Target, L-rhamnose mutarotase from Lentisphaerota: MIRKAFYMEIQPGRIAEYTRVHNPIPEELAAIIKRHGVHNYSIFHHPGTNAMFGYMEIESEEEFAKIGSYECCHKWWKQMTENLVCAAPGADKAKEEEMNEVFHLD

Starting antibody Fv, with heavy (H:) and light (L:) chains each numbered sequentially: VH: EVQLVQSGAEVKKPGESLKISCQAFGYTSTSGLIEWIRQMPGQGLEWIGLIASSKGDANYNENFKGQATLSADKSSSTAYLQWSSLKASDTAMYFCAREVYSKYGSTALVYWGQGTMVTVSS VL: DVVMTQTPLSLPVTPGEPASISCTSGQSSLHSDVNTYLHWYLQKPGQSPKLLIYKVSNRASGVPDRFSGSGSGTDFTLKISRVEAEDVGVYFCSQILGTPTTFGQGTKLEIK

Predicted structure:
Amino acid sequence: MIRKAFYMEIQPGRIAEYTRVHNPIPEELAAIIKRHGVHNYSIFHHPGTNAMFGYMEIESEEEFAKIGSYECCHKWWKQMTENLVCAAPGADKAKEEEMNEVFHLD
Amino acid sequence: EVQLVQSGAEVKKPGESLKISCQAFGYTSTSGLIEWIRQMPGQGLEWIGLIASSKGDANYNENFKGQATLSADKSSSTAYLQWSSLKASDTAMYFCAREVYSKYGSTALVYWGQGTMVTVSS
Amino acid sequence: DVVMTQTPLSLPVTPGEPASISCTSGQSSLHSDVNTYLHWYLQKPGQSPKLLIYKVSNRASGVPDRFSGSGSGTDFTLKISRVEAEDVGVYFCSQILGTPTTFGQGTKLEIK
């Protein structure tokens, strides 16, 4: 298993709607994510800064990359630009920054 | 609850093309992955590919790339398998199946169409 | 691609006797989630395959309790405690992690 983490920011006042639409996520989206070997996927919100931290474990980079080939995933990411901070106006996906692992304990 | 109904049996000659439909019925509107599987006479199951959305979003068995094309029409709840330049060795029963996650906590092929027998002979 | 190997390929059984089918994956499961992707199907004569056991050991709706699944790692087993005439058909294991979906060769269960 490969551990991945990423950083995003939530727009002021949008955390409630973001939380609502993820609980639960659409069934097709869940099926795609799980079919391609994603596990233990959590997104955490830091209220003081509106930082968002995603954590997941993946079976392989090859399978994970296939998630990006689905139109329904792109539609979901576009929808999330209404809640998350983007790099530019009119972006098709929110700004996500990969994070480096600095510690792990089994 | 969900029922998949496939188009009827076909008899083809080598070099002809094929288009099979798989229409979903049921009041529960579940978007999900549609998979295509074939079974040659007296043999096991062979995965052709899957499609996740109404167009373009398909993953294929490497052995069938260039031959099989998957598509879907969300407005009619119908998925299609197209197969170009049929050979006698493509004689098989062709199934569609719907992958379900939330009910089983796993991706499983829960709903299957009745199958479409395709016979390719000269 | 994950190769799924079933044994035996042919299984003649006297009614009332137990039956056991083995499925081995060519790729080790590395996680507790191996139970998420390993399923069993039964294809009765003239019918489409139907989900029988999901996540290694869970019976699908309507499946009699004489059917059970077990296993871990790369080795999985389907057992029928007492075979009945209605159990005739071809049994397939499958794994559905990533693409492609792969199936075992099938085990044809027959009454002898």

All structures and binding outcomes here were predicted by computation, and none was measured.

## Step 1: H:Ser54 and L:Asp33

The first swaps were H:p.Ser54Ala/L:p.Asp33His. H:Ser54 in CDR-H2 grazed the target's Glu71 (target residues carry no prefix), while L:Asp33 in CDR-L1 lay against His39 and hydrogen-bonded to it. The pair ranked worse, so the starting design remained the template for further swaps. The H:Ala54 backbone bonded to Glu28, but L:His33 found no lasting partner. Losing the His39 bond may have contributed.

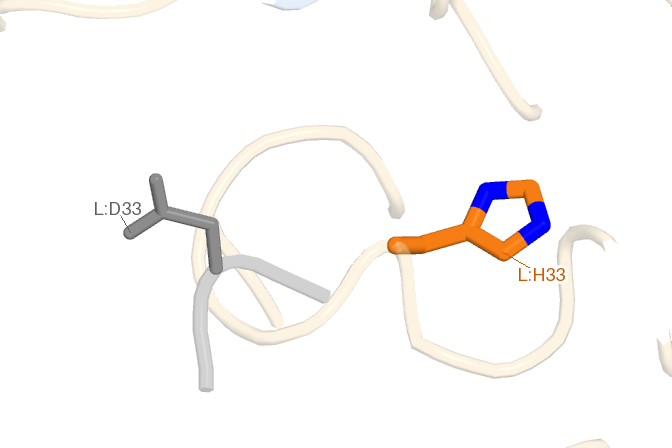
L:p.Asp33His with the old binder overlaid on the new pose, the old side chain gray and the new orange; target residues, blue elsewhere, were too distant to draw. Only one of the repeated predictions is pictured each time, with dashes for its possible hydrogen bonds; only those that persist from model to model count as bonds in the text.

## Step 2: H:Ser54 and H:Tyr101

H:p.Ser54Arg/H:p.Tyr101Asp replaced the same serine and a CDR-H3 tyrosine resting on the helical residues Ala30, Ala31 and Lys34. The ranking hardly moved, and neither swap was kept. H:Asp101 formed a salt bridge with Lys34, perhaps offset by the lost ring packing and by H:Arg54 approaching the like-charged Lys75.

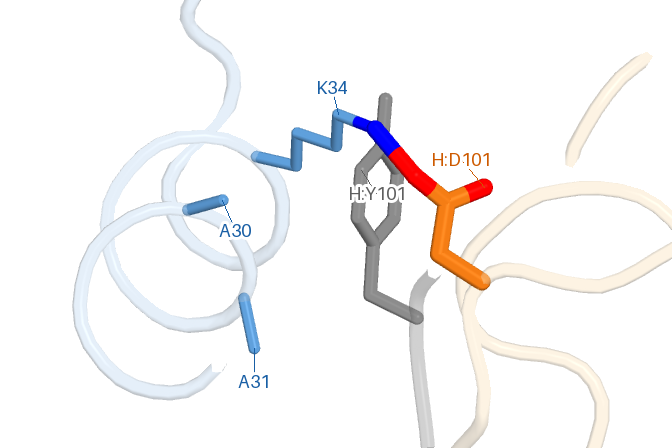
H:p.Tyr101Asp beside Ala30, Ala31 and Lys34.

## Step 3: L:Asp33 and L:Tyr37

L:p.Asp33Glu/L:p.Tyr37Arg altered two CDR-L1 residues touching His39. The tyrosine also leaned on Lys34 and bonded to its backbone. This design ranked far worse and was dropped. It could not be placed reliably on the target, so its contacts offered no explanation.

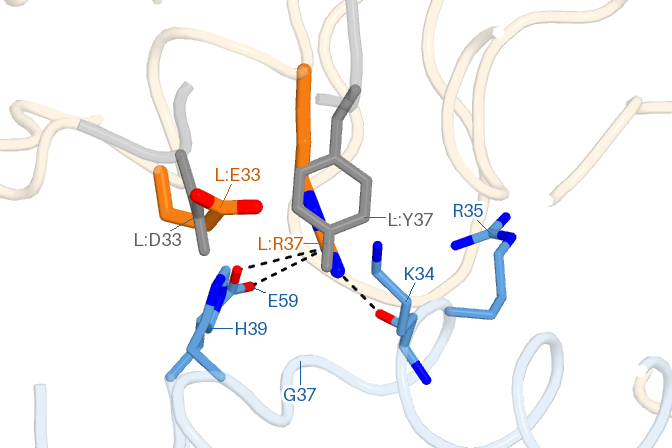
L:p.Asp33Glu/L:p.Tyr37Arg with Lys34, Arg35, His39 and Glu59.

## Step 4: H:Asp57 and L:Ile96

Next came H:p.Asp57Phe/L:p.Ile96Thr. H:Asp57 in CDR-H2 touched Tyr70 and Glu71, bonding to the latter's backbone despite their shared charge. L:Ile96 in CDR-L3 held Arg35 through packing and a backbone hydrogen bond. The swaps were expected to hurt and were discarded. H:Phe57 lay against Ser69 instead, and L:Thr96 only brushed Arg35. Either loss of contact could have been responsible.

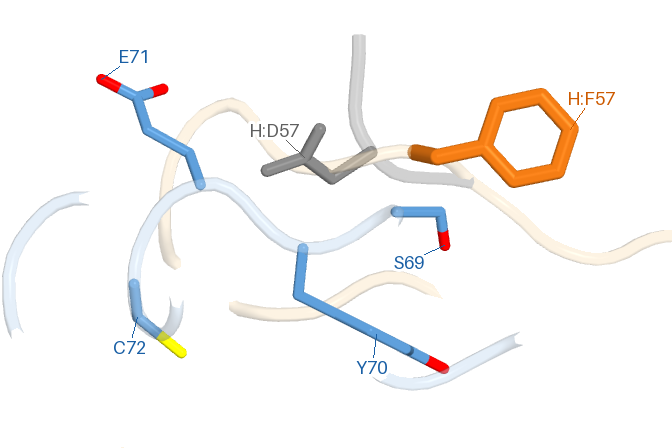
H:p.Asp57Phe near Ser69, Tyr70, Glu71 and Cys72.

## Step 5: H:Asn59

H:p.Asn59Gln lengthened a CDR-H2 side chain that hydrogen-bonded to Tyr70. It ranked better and became the template. H:Gln59 bonded to Ser69 while resting against Tyr70, suggesting that the extra methylene supplied both reach and packing surface. Nearby, H:Lys55 gained contact with Cys72 but approached Lys75.

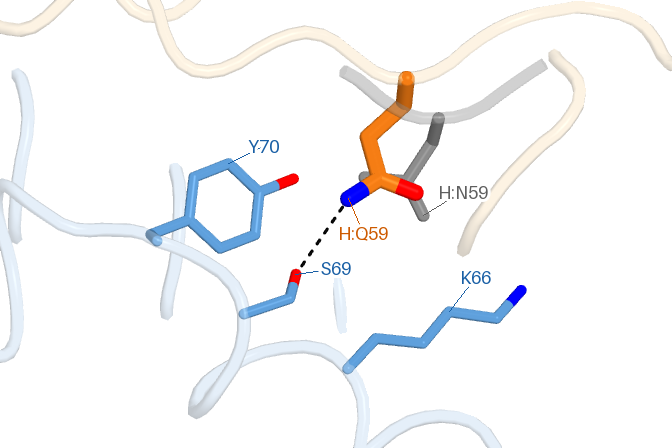
H:p.Asn59Gln with Lys66, Ser69 and Tyr70.

## Step 6: H:Ser53 and H:Lys55

H:p.Ser53Thr/H:p.Lys55Tyr also fell in CDR-H2. The serine's backbone bonded to Glu28, and the lysine lay along Glu71, Cys72 and the similarly positive Lys75. Expected to help, both swaps were carried forward. H:Thr53 kept the backbone bond, and H:Tyr55 covered the same helical patch without a charge. Relief of repulsion was a plausible reason, although neither swap was tested alone.

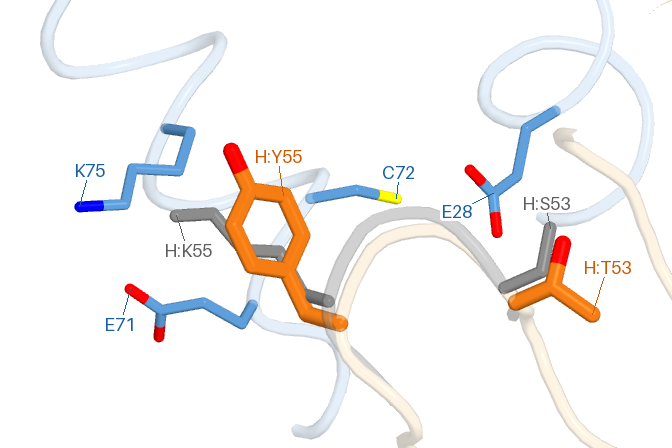
H:p.Ser53Thr/H:p.Lys55Tyr with Glu28, Glu71, Cys72 and Lys75.

## Step 7: H:Ser102

H:p.Ser102Leu removed a CDR-H3 serine that bonded to Glu27 through both backbone and side chain. The design ranked level with the template and was not adopted. H:Leu102 made no persistent contact, but a new salt bridge from H:Arg98 to Glu27 may have compensated.

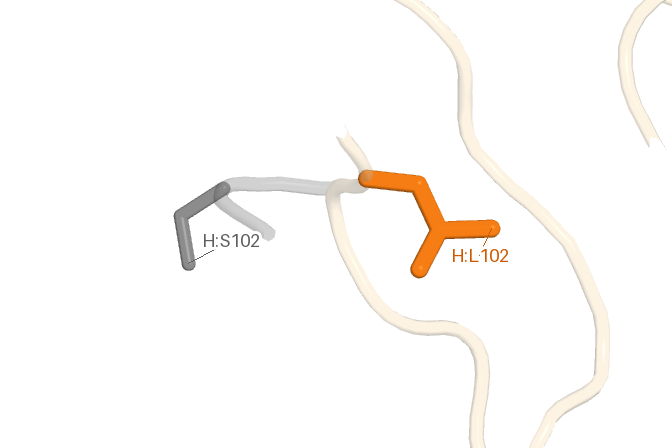
H:p.Ser102Leu with the old binder overlaid on the new pose and no target residue near enough to draw.

## Step 8: H:Gln59 and H:Ser102

H:p.Gln59Glu/H:p.Ser102Asp put acids in place of the glutamine bonded to Ser69 and Tyr70 and the serine bonded to Glu27. The pair was expected to make little difference, and the template stood. H:Glu59 kept Tyr70 and traded Ser69 for His36, while H:Asp102 let go of Glu27, possibly through repulsion. The serine's bonds again appeared dispensable.

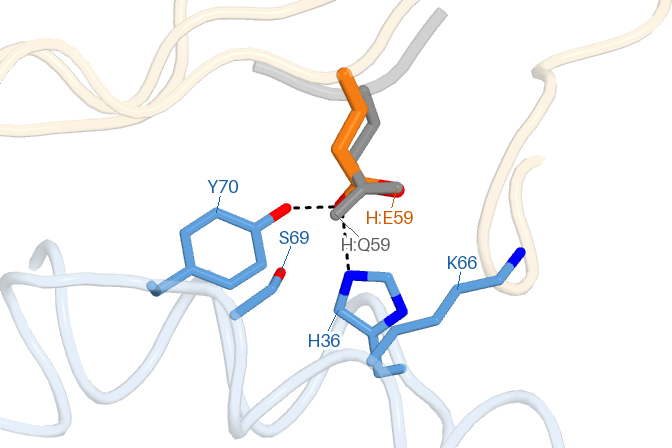
H:p.Gln59Glu among His36, Lys66, Ser69 and Tyr70.

## Step 9: H:Gly32 and H:Glu35

In CDR-H1, H:p.Gly32Tyr/H:p.Glu35Gln changed a glycine that skimmed Glu28 and a glutamate salt-bridged to Arg35. The result ranked about the same and was set aside. H:Gln35 scarcely reached Arg35, while the H:Tyr32 backbone bonded to Glu28. Either the gain balanced the loss or the salt bridge contributed little.

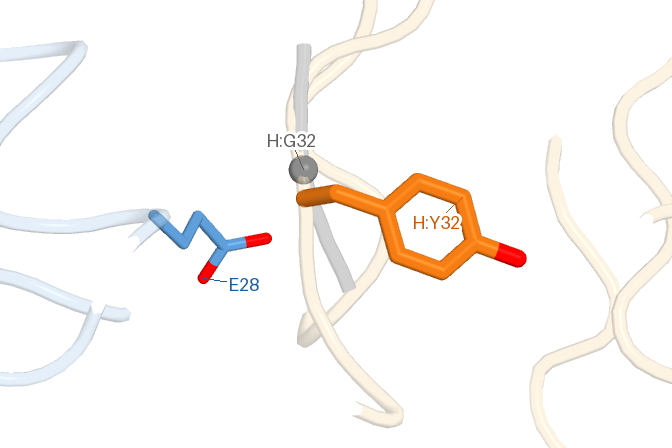
H:p.Gly32Tyr next to Glu28.

## Step 10: H:Tyr55 and L:Leu97

H:p.Tyr55Phe/L:p.Leu97Tyr altered the ring lying on Glu71, Cys72 and Lys75 and a CDR-L3 leucine touching Glu59. No clear change in rank followed, and the template stayed. Both new residues kept their predecessors' partners, suggesting that the H:Tyr55 hydroxyl was unnecessary.

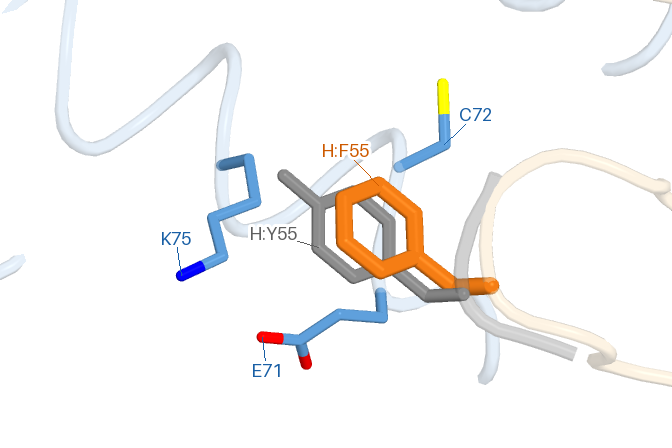
H:p.Tyr55Phe against Glu71, Cys72 and Lys75.

## Step 11: L:Tyr37 and L:Gly98

Before L:p.Tyr37Phe/L:p.Gly98Ala, the tyrosine touched and bonded to Lys34 and His39, and the CDR-L3 glycine bonded to Arg35 through its backbone. The swaps were expected neither to help nor to hurt and were left out. L:Phe37 stayed on His39 without hydrogen bonds. L:Ala98 kept part of the bonding to Arg35 and touched Glu63. The surviving contacts apparently sufficed.

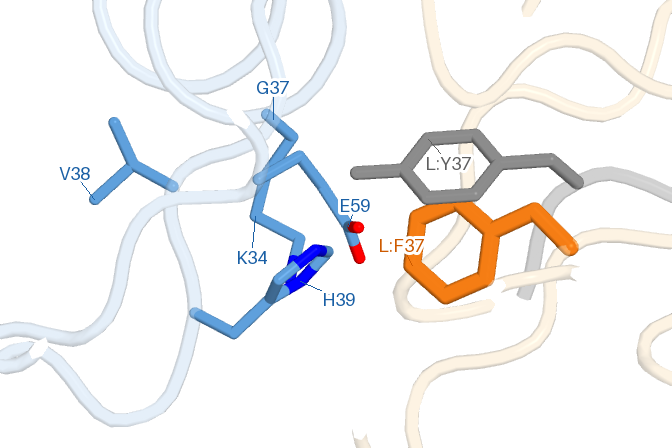
L:p.Tyr37Phe with Lys34, Gly37, Val38, His39 and Glu59.

## Step 12: H:Glu99

H:p.Glu99Asp shortened a CDR-H3 acid that lay against Arg35 in a salt bridge. It ranked alongside the template, which was retained. H:Asp99 had no stable contact, so this bridge probably added little.

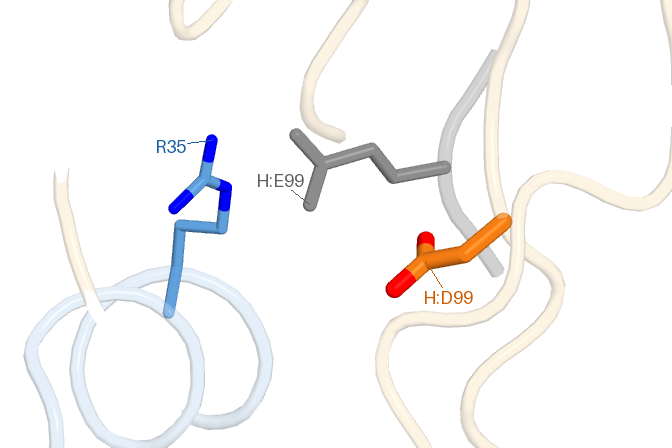
H:p.Glu99Asp near Arg35.

## Step 13: H:Ser102 and L:Ile96

H:p.Ser102Arg/L:p.Ile96Ser replaced the serine bonded to Glu27 and the isoleucine holding Arg35. This pair ranked better and entered the template. H:Arg102 stretched over Pro24 and Glu27, keeping the backbone bond to Glu27. L:Ser96 gave up packing against Arg35 but kept its backbone bond. The gain could have come from the arginine's added surface or from reduced bulk beside Arg35.

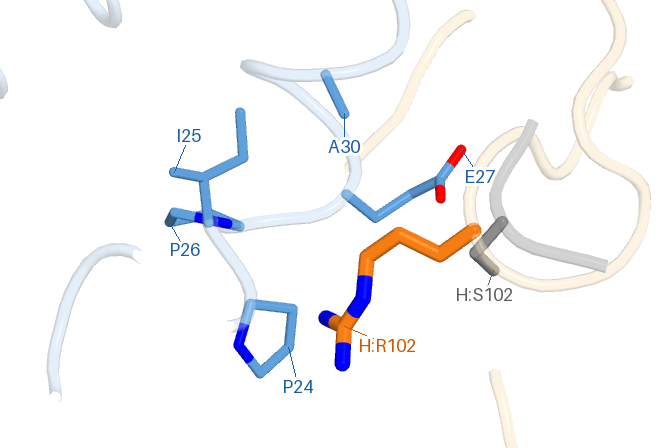
H:p.Ser102Arg with Pro24, Ile25, Pro26, Glu27 and Ala30.

## Step 14: H:Thr53 and L:Thr99

H:p.Thr53Arg/L:p.Thr99Asp exchanged two threonines for charged residues. The H:Thr53 backbone bonded to Glu28, while L:Thr99 in CDR-L3 bonded to Lys66 and, through its backbone, Glu63. The combination was expected to hurt and was not kept. H:Arg53 preserved its bond, but L:Asp99 left both partners for a salt bridge with Arg35, which lost its bond to L:Ser96. Disturbing this network may have cost more than the bridge returned.

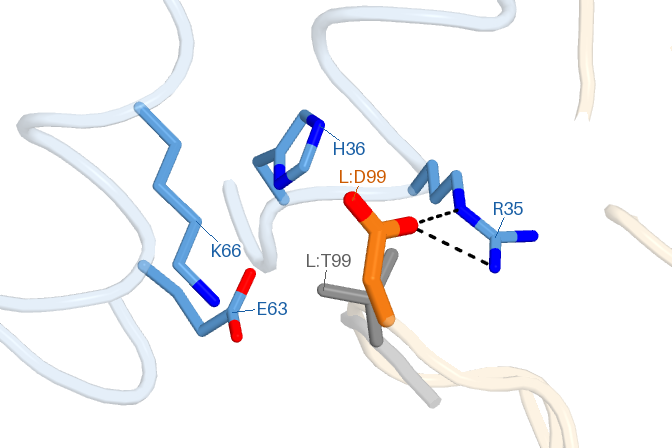
L:p.Thr99Asp with Arg35, His36, Glu63 and Lys66.

## Step 15: H:Gly32 and H:Tyr101

H:p.Gly32Leu/H:p.Tyr101Ser changed the glycine near Glu28 and the tyrosine that covered Ala30, Ala31 and Lys34 and made a backbone bond to Glu27. The design ranked worse, leaving the template in place. H:Leu32 only grazed Glu27 and Glu28, and H:Ser101 hardly reached Lys34. Lost helix packing was a likely cause, this time without the salt bridge that aspartate had supplied in step 2.

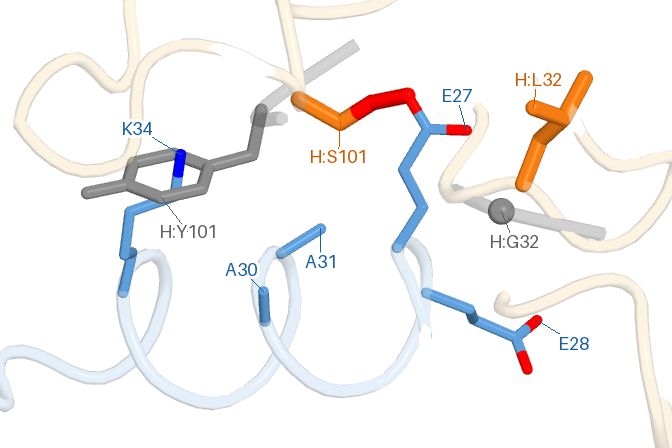
H:p.Gly32Leu/H:p.Tyr101Ser with Glu27, Glu28, Ala30, Ala31 and Lys34.

## Step 16: H:Arg102

H:p.Arg102Ser reverted the arginine lying over Pro24 and Glu27. The ranking was essentially unchanged, and the template kept arginine. H:Ser102 regained its side-chain bond to Glu27 and held the backbone one. Because L:Ser96 was still present, this pointed to L:p.Ile96Ser as the main source of the gain in step 13.

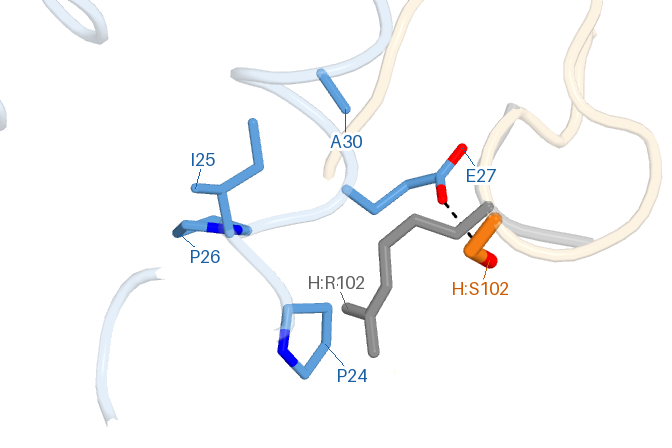
H:p.Arg102Ser with Pro24, Ile25, Pro26, Glu27 and Ala30.

## What the target wanted

The best design overall was the template from step 13: VH: EVQLVQSGAEVKKPGESLKISCQAFGYTSTSGLIEWIRQMPGQGLEWIGLIATSYGDAQYNENFKGQATLSADKSSSTAYLQWSSLKASDTAMYFCAREVYRKYGSTALVYWGQGTMVTVSS VL: DVVMTQTPLSLPVTPGEPASISCTSGQSSLHSDVNTYLHWYLQKPGQSPKLLIYKVSNRASGVPDRFSGSGSGTDFTLKISRVEAEDVGVYFCSQSLGTPTTFGQGTKLEIK

It carried H:p.Ser53Thr/H:p.Lys55Tyr/H:p.Asn59Gln/H:p.Ser102Arg/L:p.Ile96Ser and ranked far better than the start, with a confidently predicted interface.

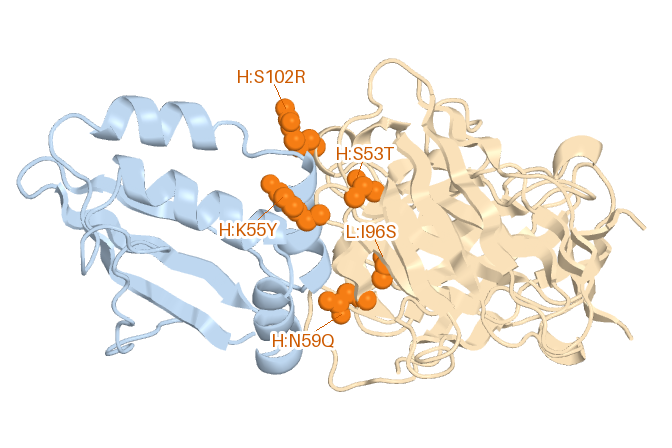
The final complex, with the target pale blue, the binder pale orange and side chains that differ from the start as orange spheres.

The modelled interface centred on Arg35, held by the backbones of L:Ser96 and L:Gly98, by L:Thr101 and by H:Glu35. Here the predictions favored a small residue at L:96 that preserved the backbone bond, while the salt bridge from either H:Glu35 or H:Glu99 appeared expendable. H:Tyr101 covered the same helix, H:Thr53 and H:Ser54 bonded to Glu28, and an aromatic ring at L:37 met His39.

Along the stretch from Ser69 to Lys75, the predictions favored a polar side chain of glutamine's length at H:59 and an uncharged aromatic at H:55, the latter tested only alongside H:Thr53. H:102 tolerated varied side chains.

The predictions disfavored designs that lost the contacts of L:Asp33 or H:Asp57, cut H:Tyr101 to serine, or put an acid at L:99, and most strongly the one pairing L:Glu33 with L:Arg37. Each of these cautions came from paired swaps, so none could be pinned on a single residue.